Researcher: The target is a DUF1330 domain-containing protein from Streptomyces, or possibly one domain of it, and the binder is an 86-residue minibinder.

Target sequence: MMRTSGLVPTPEQAAGLLAGEGSGEIVMVNLLKFSDRPEEYGRYEELVRERLADVGAELRWVGLVEHLVVGDPALDGWDAVALVAYPSKEAFTKMVTSGQYQEAAGYRDRGLAATVLLCCTGREGAR

Starting binder: RKKLSPERKEEIREMYEEALEEYEKTGDEEPFEEFLDELAAFVDEYSDDPNGEPISTIIERLKERFGDKLTPKKAAKALMLVLFLQ

The two are predicted to dock like this:
């Protein structure tokens, strides 16, 4: 049985995010596996919308996973993908540590069984 | 070990916000050093790490992981991500 992910970062994962240079735009790629209470995640989405706006972040895209086309079948089971752009890592951190976000965060915790969060930067000139 | 209560988490968040406010006024990272020292001095009975490690150990792992790249501001922010990103 393969581990998928935790719901919180390890100290090493958090340190790695913040050790890098750069204050430019990032895109957080969220892989989401809903718990038996997906409506809780829906409530989180409603509440977090204003928190994203507060820090200049933008929900760029949300998609529902239809099928695993390539990959280890043990990694199947993701329900959704969300792409959220933040103007900087600082903006992301500011949102997460705000008291207003913490009210929403409980809904996220109850609505997810697993998640992966990847911090990505764009490639200049990608084709 | 005890899981952080909502009241304790809010206390930690407020301490962080005070450090951030002072940093934003002065540009000095000393408030983040003080924040980390205060949390490290809390008793080892609290943990919000899924592996059950105390908060003081989480702070030590952050300090060891960064080596000479660590600044007090980055360390404090990383701790906040560990405790509050959820």
């Amino acid at each position: 049985m393969m581990r998928t992910s935790g719901l919180v970062p390890t100290p090493e994962q958090a340190a790695g995010l913040l050790a890098g240079e750069g204050s430019g735009e990032i895109v957080m790629v969220n892989l989401l596996k809903f718990s038996d209470r997906p409506e809780e995640y829906g409530r989180y989405e409603e509440l977090v919308r204003e928190r994203l706006a507060d820090v200049g972040a933008e929900l760029r895209w949300v998609g529902l996973v239809e099928h695993l086309v390539v990959g280890d079948p043990a990694l199947d089971g993701w329900d959704a993908v969300a792409l959220v752009a933040y103007p900087s890592k600082e903006a992301f951190t500011k949102m997460v540590t705000s008291g207003q976000y913490q009210e929403a965060a409980g809904y996220r915790d109850r609505g997810l069984a697993a998640t992966v969060l990847l911090c990505c930067t764009g490639r200049e000139g990608a084709r | 070990r005890k899981k952080l209560s909502p009241e304790r988490k809010e206390e930690i968040r407020e301490m962080y916000e005070e450090a951030l406010e002072e940093y934003e006024k002065t540009g000095d990272e000393e408030p983040f050093e003080e924040f980390l020292d205060e949390l490290a001095a809390f008793v080892d009975e609290y943990s919000d790490d899924p592996n059950g490690e105390p908060i003081s150990t989480i702070i030590e792992r952050l300090k060891e992981r960064f080596g000479d790249k660590l600044t007090p501001k980055k360390a404090a922010k990383a701790l906040m991500l560990v405790l509050f990103l959820q």

Where is the site?

Modeller: It spans the target's loop at V8 to T10, the helix from P11 to A19, and a mostly helical stretch from E90 to Q102. These structures and binding effects may be plausible, but they are computed, not measured.

Researcher: Call the best design so far the template. What about A78W, where the binder's helix 4 rests against target A14?

Modeller: It is predicted to be strongly deleterious, and we drop it. No reliable pose emerges, probably because tryptophan cannot fit where the helices approach so closely.

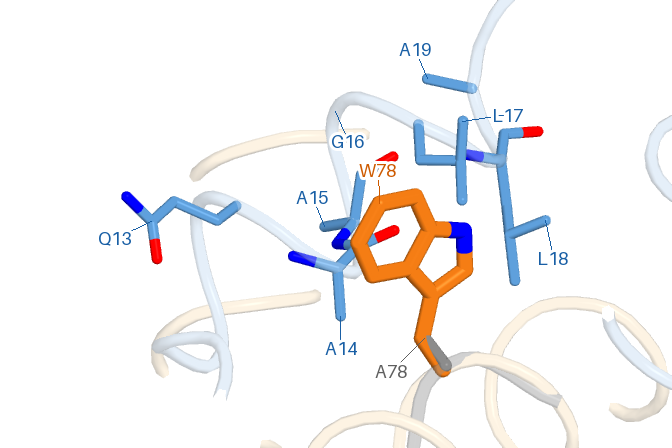
A78W overlaid on the earlier pose near target A14, A15 and L18, with the old side chain gray, the new orange and target residues blue. The close-ups each come from a single predicted structure, whose polar contacts are dashed; the text counts only contacts that most of the models share.

Researcher: And F66M with A78M? Binder F66, in helix 3, touches target A15, L18 and A19, while A78 meets A14.

Modeller: Predicted affinity is far lower, so neither is kept. The pose is again uncertain. Crowding at 78 is plausible, but the swaps cannot be separated.

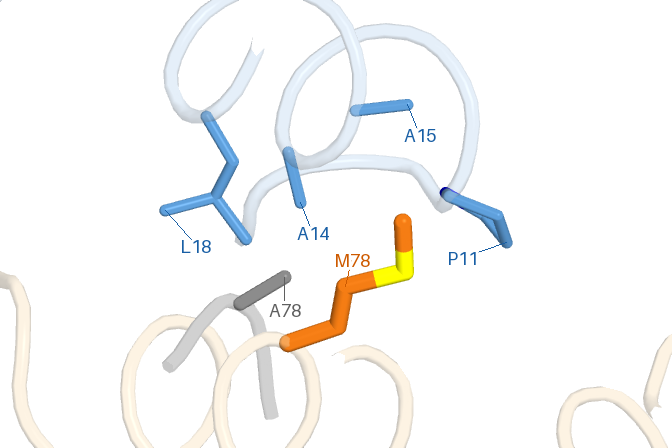
A78M beside target P11, A14, A15 and L18.

Researcher: What about L85F with Q86M, at the binder's C-terminus? L85 touches target P9, F92 and V96. Q86 lies against L7 and V8, hydrogen-bonding to L7's backbone and to R108.

Modeller: This candidate is predicted to be neutral, and the template stands. F85 additionally reaches target V8, R108 and L117, but M86 loses the hydrogen bonds, and binder helix 1 loses contact with target T97. Gains and losses may cancel.

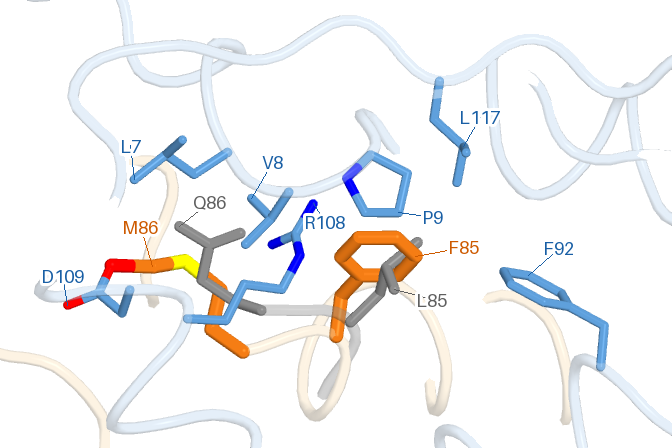
L85F and Q86M among target L7, V8, P9, F92 and R108.

Researcher: Binder K74, in helix 4, only grazes target L18, A19 and G20. What does K74E do?

Modeller: Predicted affinity is about the same, so lysine stays. Glutamate settles against target L18 and A19 and hydrogen-bonds to G20's backbone, while binder F66 loses target A15. Either charge seems acceptable here.

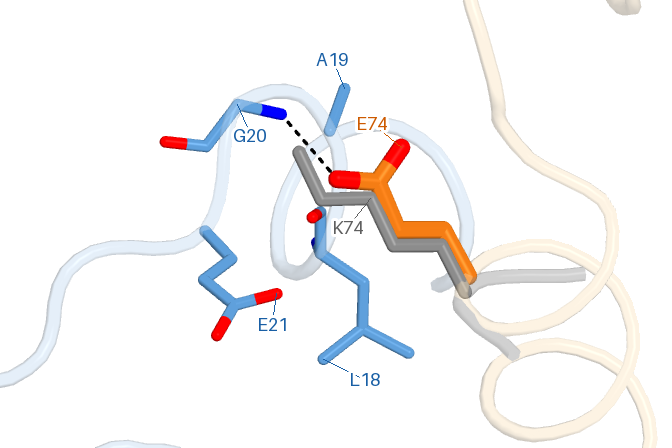
K74E near target L18, A19, G20 and E21.

Researcher: And F66I, replacing the binder ring that lies on target A15, L18 and A19?

Modeller: It is predicted to be neutral and is not adopted. Isoleucine makes no lasting target contact, but binder K74 now hydrogen-bonds to target L18's backbone, perhaps compensating.

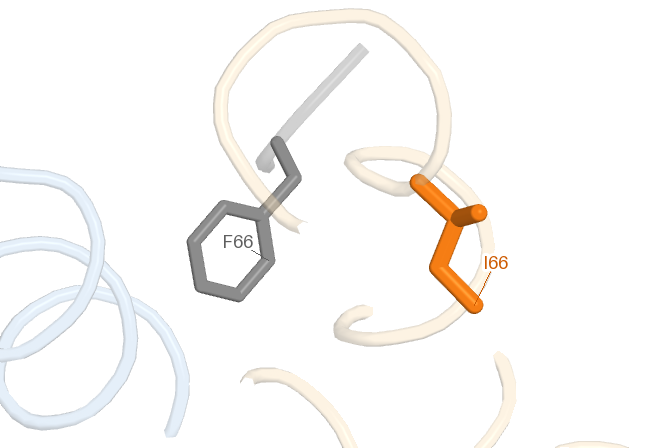
F66I with the old binder overlaid on the new pose and no target residue near enough to draw.

Researcher: Binder K77, in helix 4, forms a salt bridge with target E90 and touches T93. How does K77E fare?

Modeller: It is predicted to strengthen binding and becomes the template. The salt bridge goes, while the T93 contact remains. Binder L62 gains target E12 and A15, and binder K74 hydrogen-bonds to target L18's backbone. Perhaps the binder seats better on that helix, since charge pairing alone would suggest the opposite outcome.

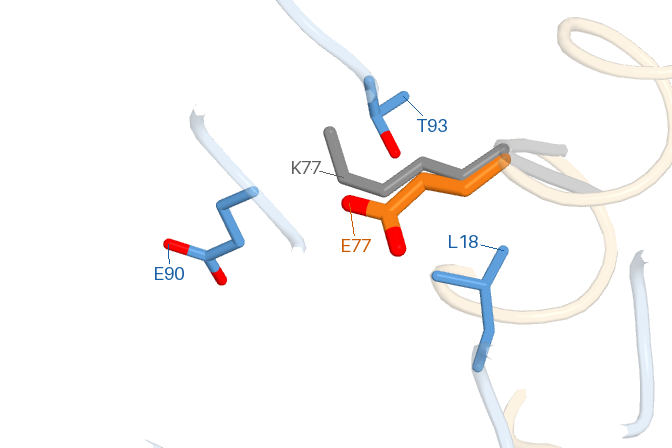
K77E with target L18, E90 and T93.

Researcher: What about L85F alone? In this template, binder L85 touches target P9 and V96.

Modeller: Predicted affinity hardly moves, and leucine stays. The ring adds target V8, F92, R108 and L117, while binder R13 loses target T97. There seems to be room for a larger hydrophobic group, but no reward.

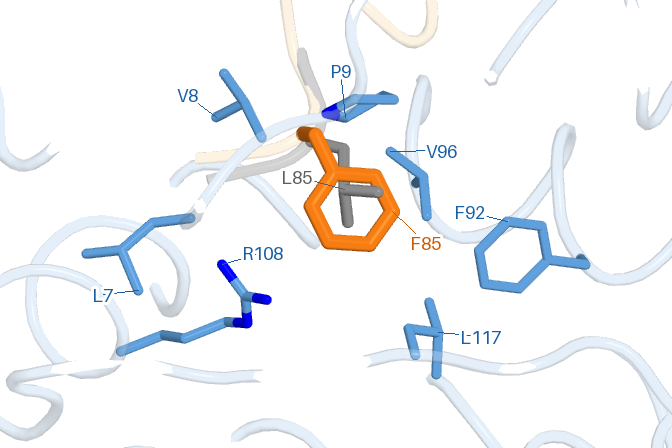
L85F among target V8, P9, F92, V96, R108 and L117.

Researcher: And I58T with A78L? Binder I58, in helix 3, rests on target P11, and A78 now touches A14 and A15.

Modeller: The candidate is far inferior by the score and is discarded. It has no dependable pose, like every candidate with an enlarged residue 78. That suggests crowding, although a polar threonine against target P11 could also contribute.

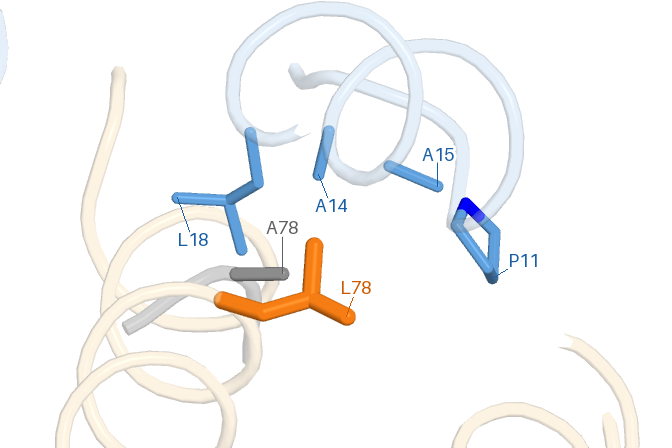
A78L beside target P11, A14, A15 and L18.

Researcher: Binder R61, in helix 3, makes a salt bridge with target E12. What happens with R61V?

Modeller: It is predicted to bind more weakly, so arginine stays. Valine touches target P11 and E12 but cannot pair with the charge, and binder L62, F66 and A78 each lose some contact with that helix. This salt bridge probably helps hold the helices together.

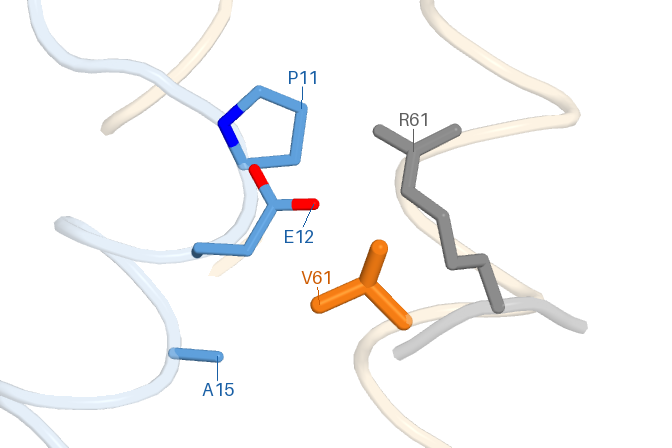
R61V next to target P11, E12 and A15.

Researcher: What about L85F with Q86E? Binder L85 touches target P9 and V96, and Q86 has a backbone hydrogen bond with target R108.

Modeller: The pair is predicted to be neutral, leaving the template unchanged. F85 spreads as before. E86 touches target V8 but loses the hydrogen bond and sits near the like charge of D109. The tail may be too mobile for that to matter much.

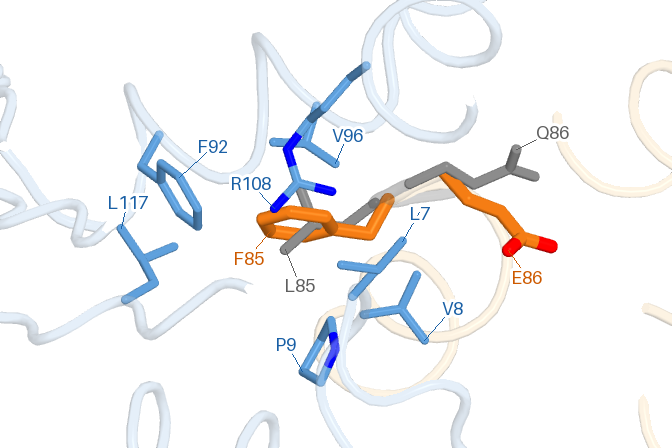
L85F and Q86E among target V8, P9, F92, V96 and R108.

Researcher: And R13L with L62V? Binder R13, in helix 1, lies along target T97, S98 and G99. L62, in helix 3, touches P11, E12 and A15.

Modeller: Together they are predicted to weaken binding, and both are dropped. L13 keeps only target T97, and V62 loses E12. Shorter reach is a likely cause, though either swap could be responsible.

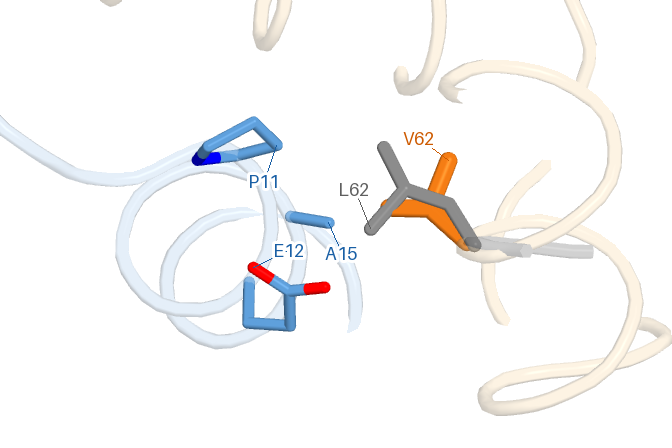
L62V facing target P11, E12 and A15.

Researcher: Binder K3, in the N-terminal loop, has no persistent target contact. What does K3R do?

Modeller: Predicted affinity is essentially unchanged, and we keep lysine. Arginine finds no stable partner either, as might be expected of a conservative swap outside the interface.

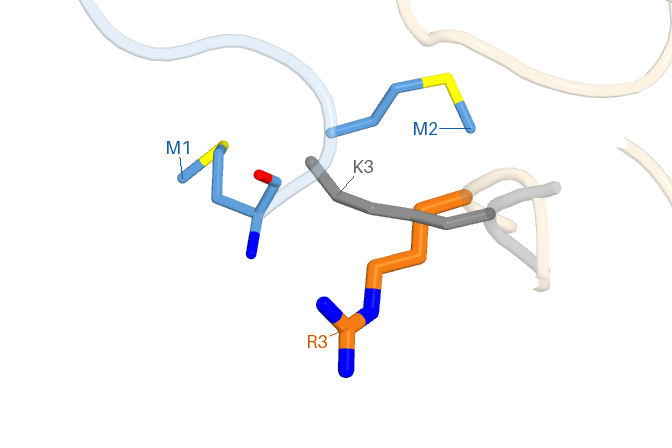
K3R with target M1 and M2.

Researcher: And K73R, where binder helix 4 just brushes target E90?

Modeller: It is level with the template by the score and is not retained. Arginine also only skims E90, so it apparently adds no useful charge pair.

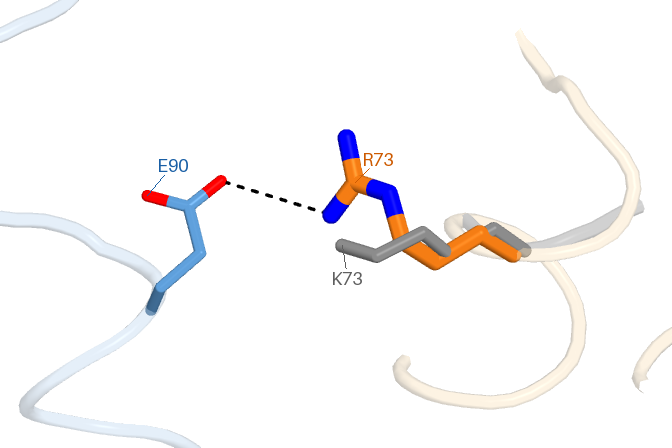
K73R near target E90.

Researcher: What about R65M with F84W? Binder R65, in helix 3, touches target E12. F84, in helix 4, touches Q102 and has a backbone hydrogen bond with it.

Modeller: Predicted affinity is lower, so the template stands. M65 adds target A15, and W84 trades Q102 for F92, V96 and Y101. Binder L62 loses target E12 and A15. The bulkier ring may shift the binder, or the lost positive charge near E12 may matter.

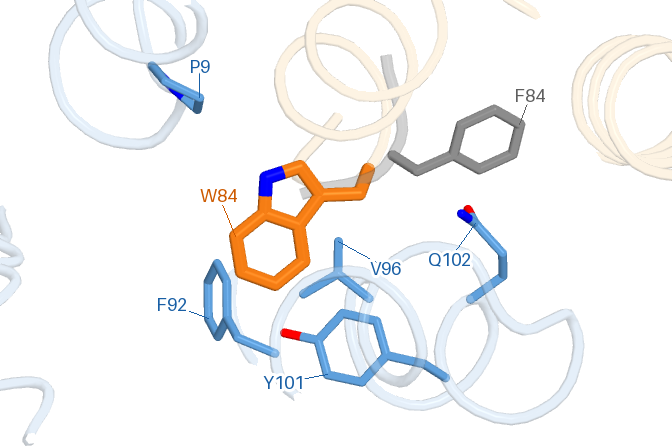
F84W among target P9, F92, V96, Y101 and Q102.

Researcher: And P6E with M80K? Binder P6, early in helix 1, has no regular target contact, while M80, in helix 4, touches target T97.

Modeller: This candidate is predicted to be beneficial and becomes the template. E6 reaches target Q102, and K80 keeps T97. Binder R13 now hydrogen-bonds to target T97's backbone, F84 gains T97, and E77 moves from target T93 to L18. Long polar side chains may suit this polar edge, but neither swap can be credited alone.

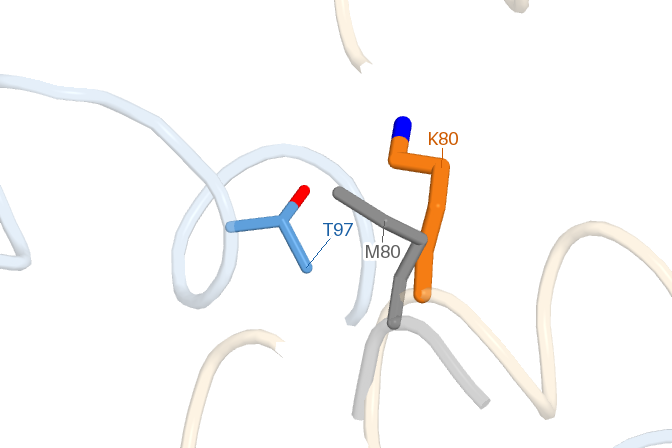
M80K against target T97.

Researcher: How does K73R fare on this template, where binder K73 still only grazes target E90?

Modeller: Here it is predicted to be deleterious, so lysine stays. Arginine remains marginal to E90, and binder E77 regains target T93. The contacts do not explain the drop, but a swap's predicted effect can evidently depend on its background.

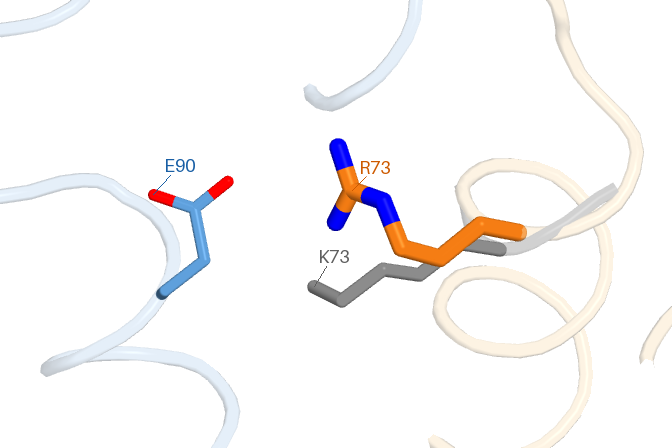
K73R beside target E90.

Researcher: Which design is best overall?

Modeller: The one carrying P6E, K77E and M80K. It is predicted to bind far more tightly than the start, with a confidently modelled interface.

Final binder: RKKLSEERKEEIREMYEEALEEYEKTGDEEPFEEFLDELAAFVDEYSDDPNGEPISTIIERLKERFGDKLTPKKAAEALKLVLFLQ

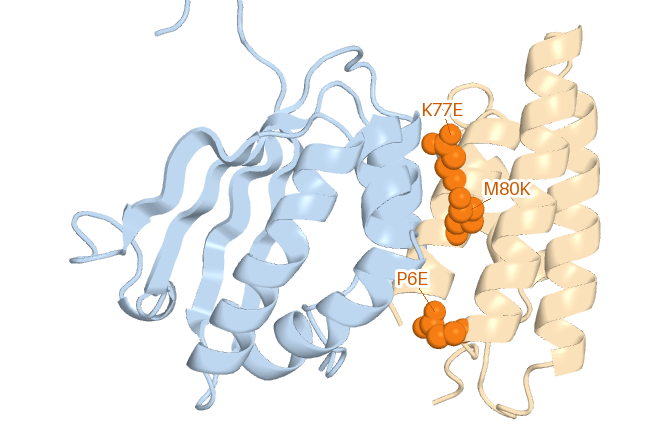
The final complex, with the target pale blue, the binder pale orange and the side chains of P6E, K77E and M80K as orange spheres.

Researcher: So what does this target want from a binder?

Modeller: The predictions favor a close fit along the target helix from P11 to A19. That means a small residue at binder 78, hydrophobic I58 and L62 over target P11, and positive R61 paired with target E12. Binder L81, V82 and L85 complete the hydrophobic contact with target P9, P11, A14, F92 and V96, although 81 and 82 are never varied.

Around that core, they favor glutamate over lysine at binder 77, and long polar side chains at 6, 13 and 80 facing target T97 to Q102, with those three supported only by paired swaps. Binder 66, 74, 85 and 86 tolerate the alternatives that score as neutral, without predicted gain.

Above all, the predictions argue against bulk at binder 78. They also disfavor losing R61's charge, shortening 13 and 62 together, combining M65 with W84, and arginine at 73 in the final background. Extra contacts alone do not ensure higher predicted affinity.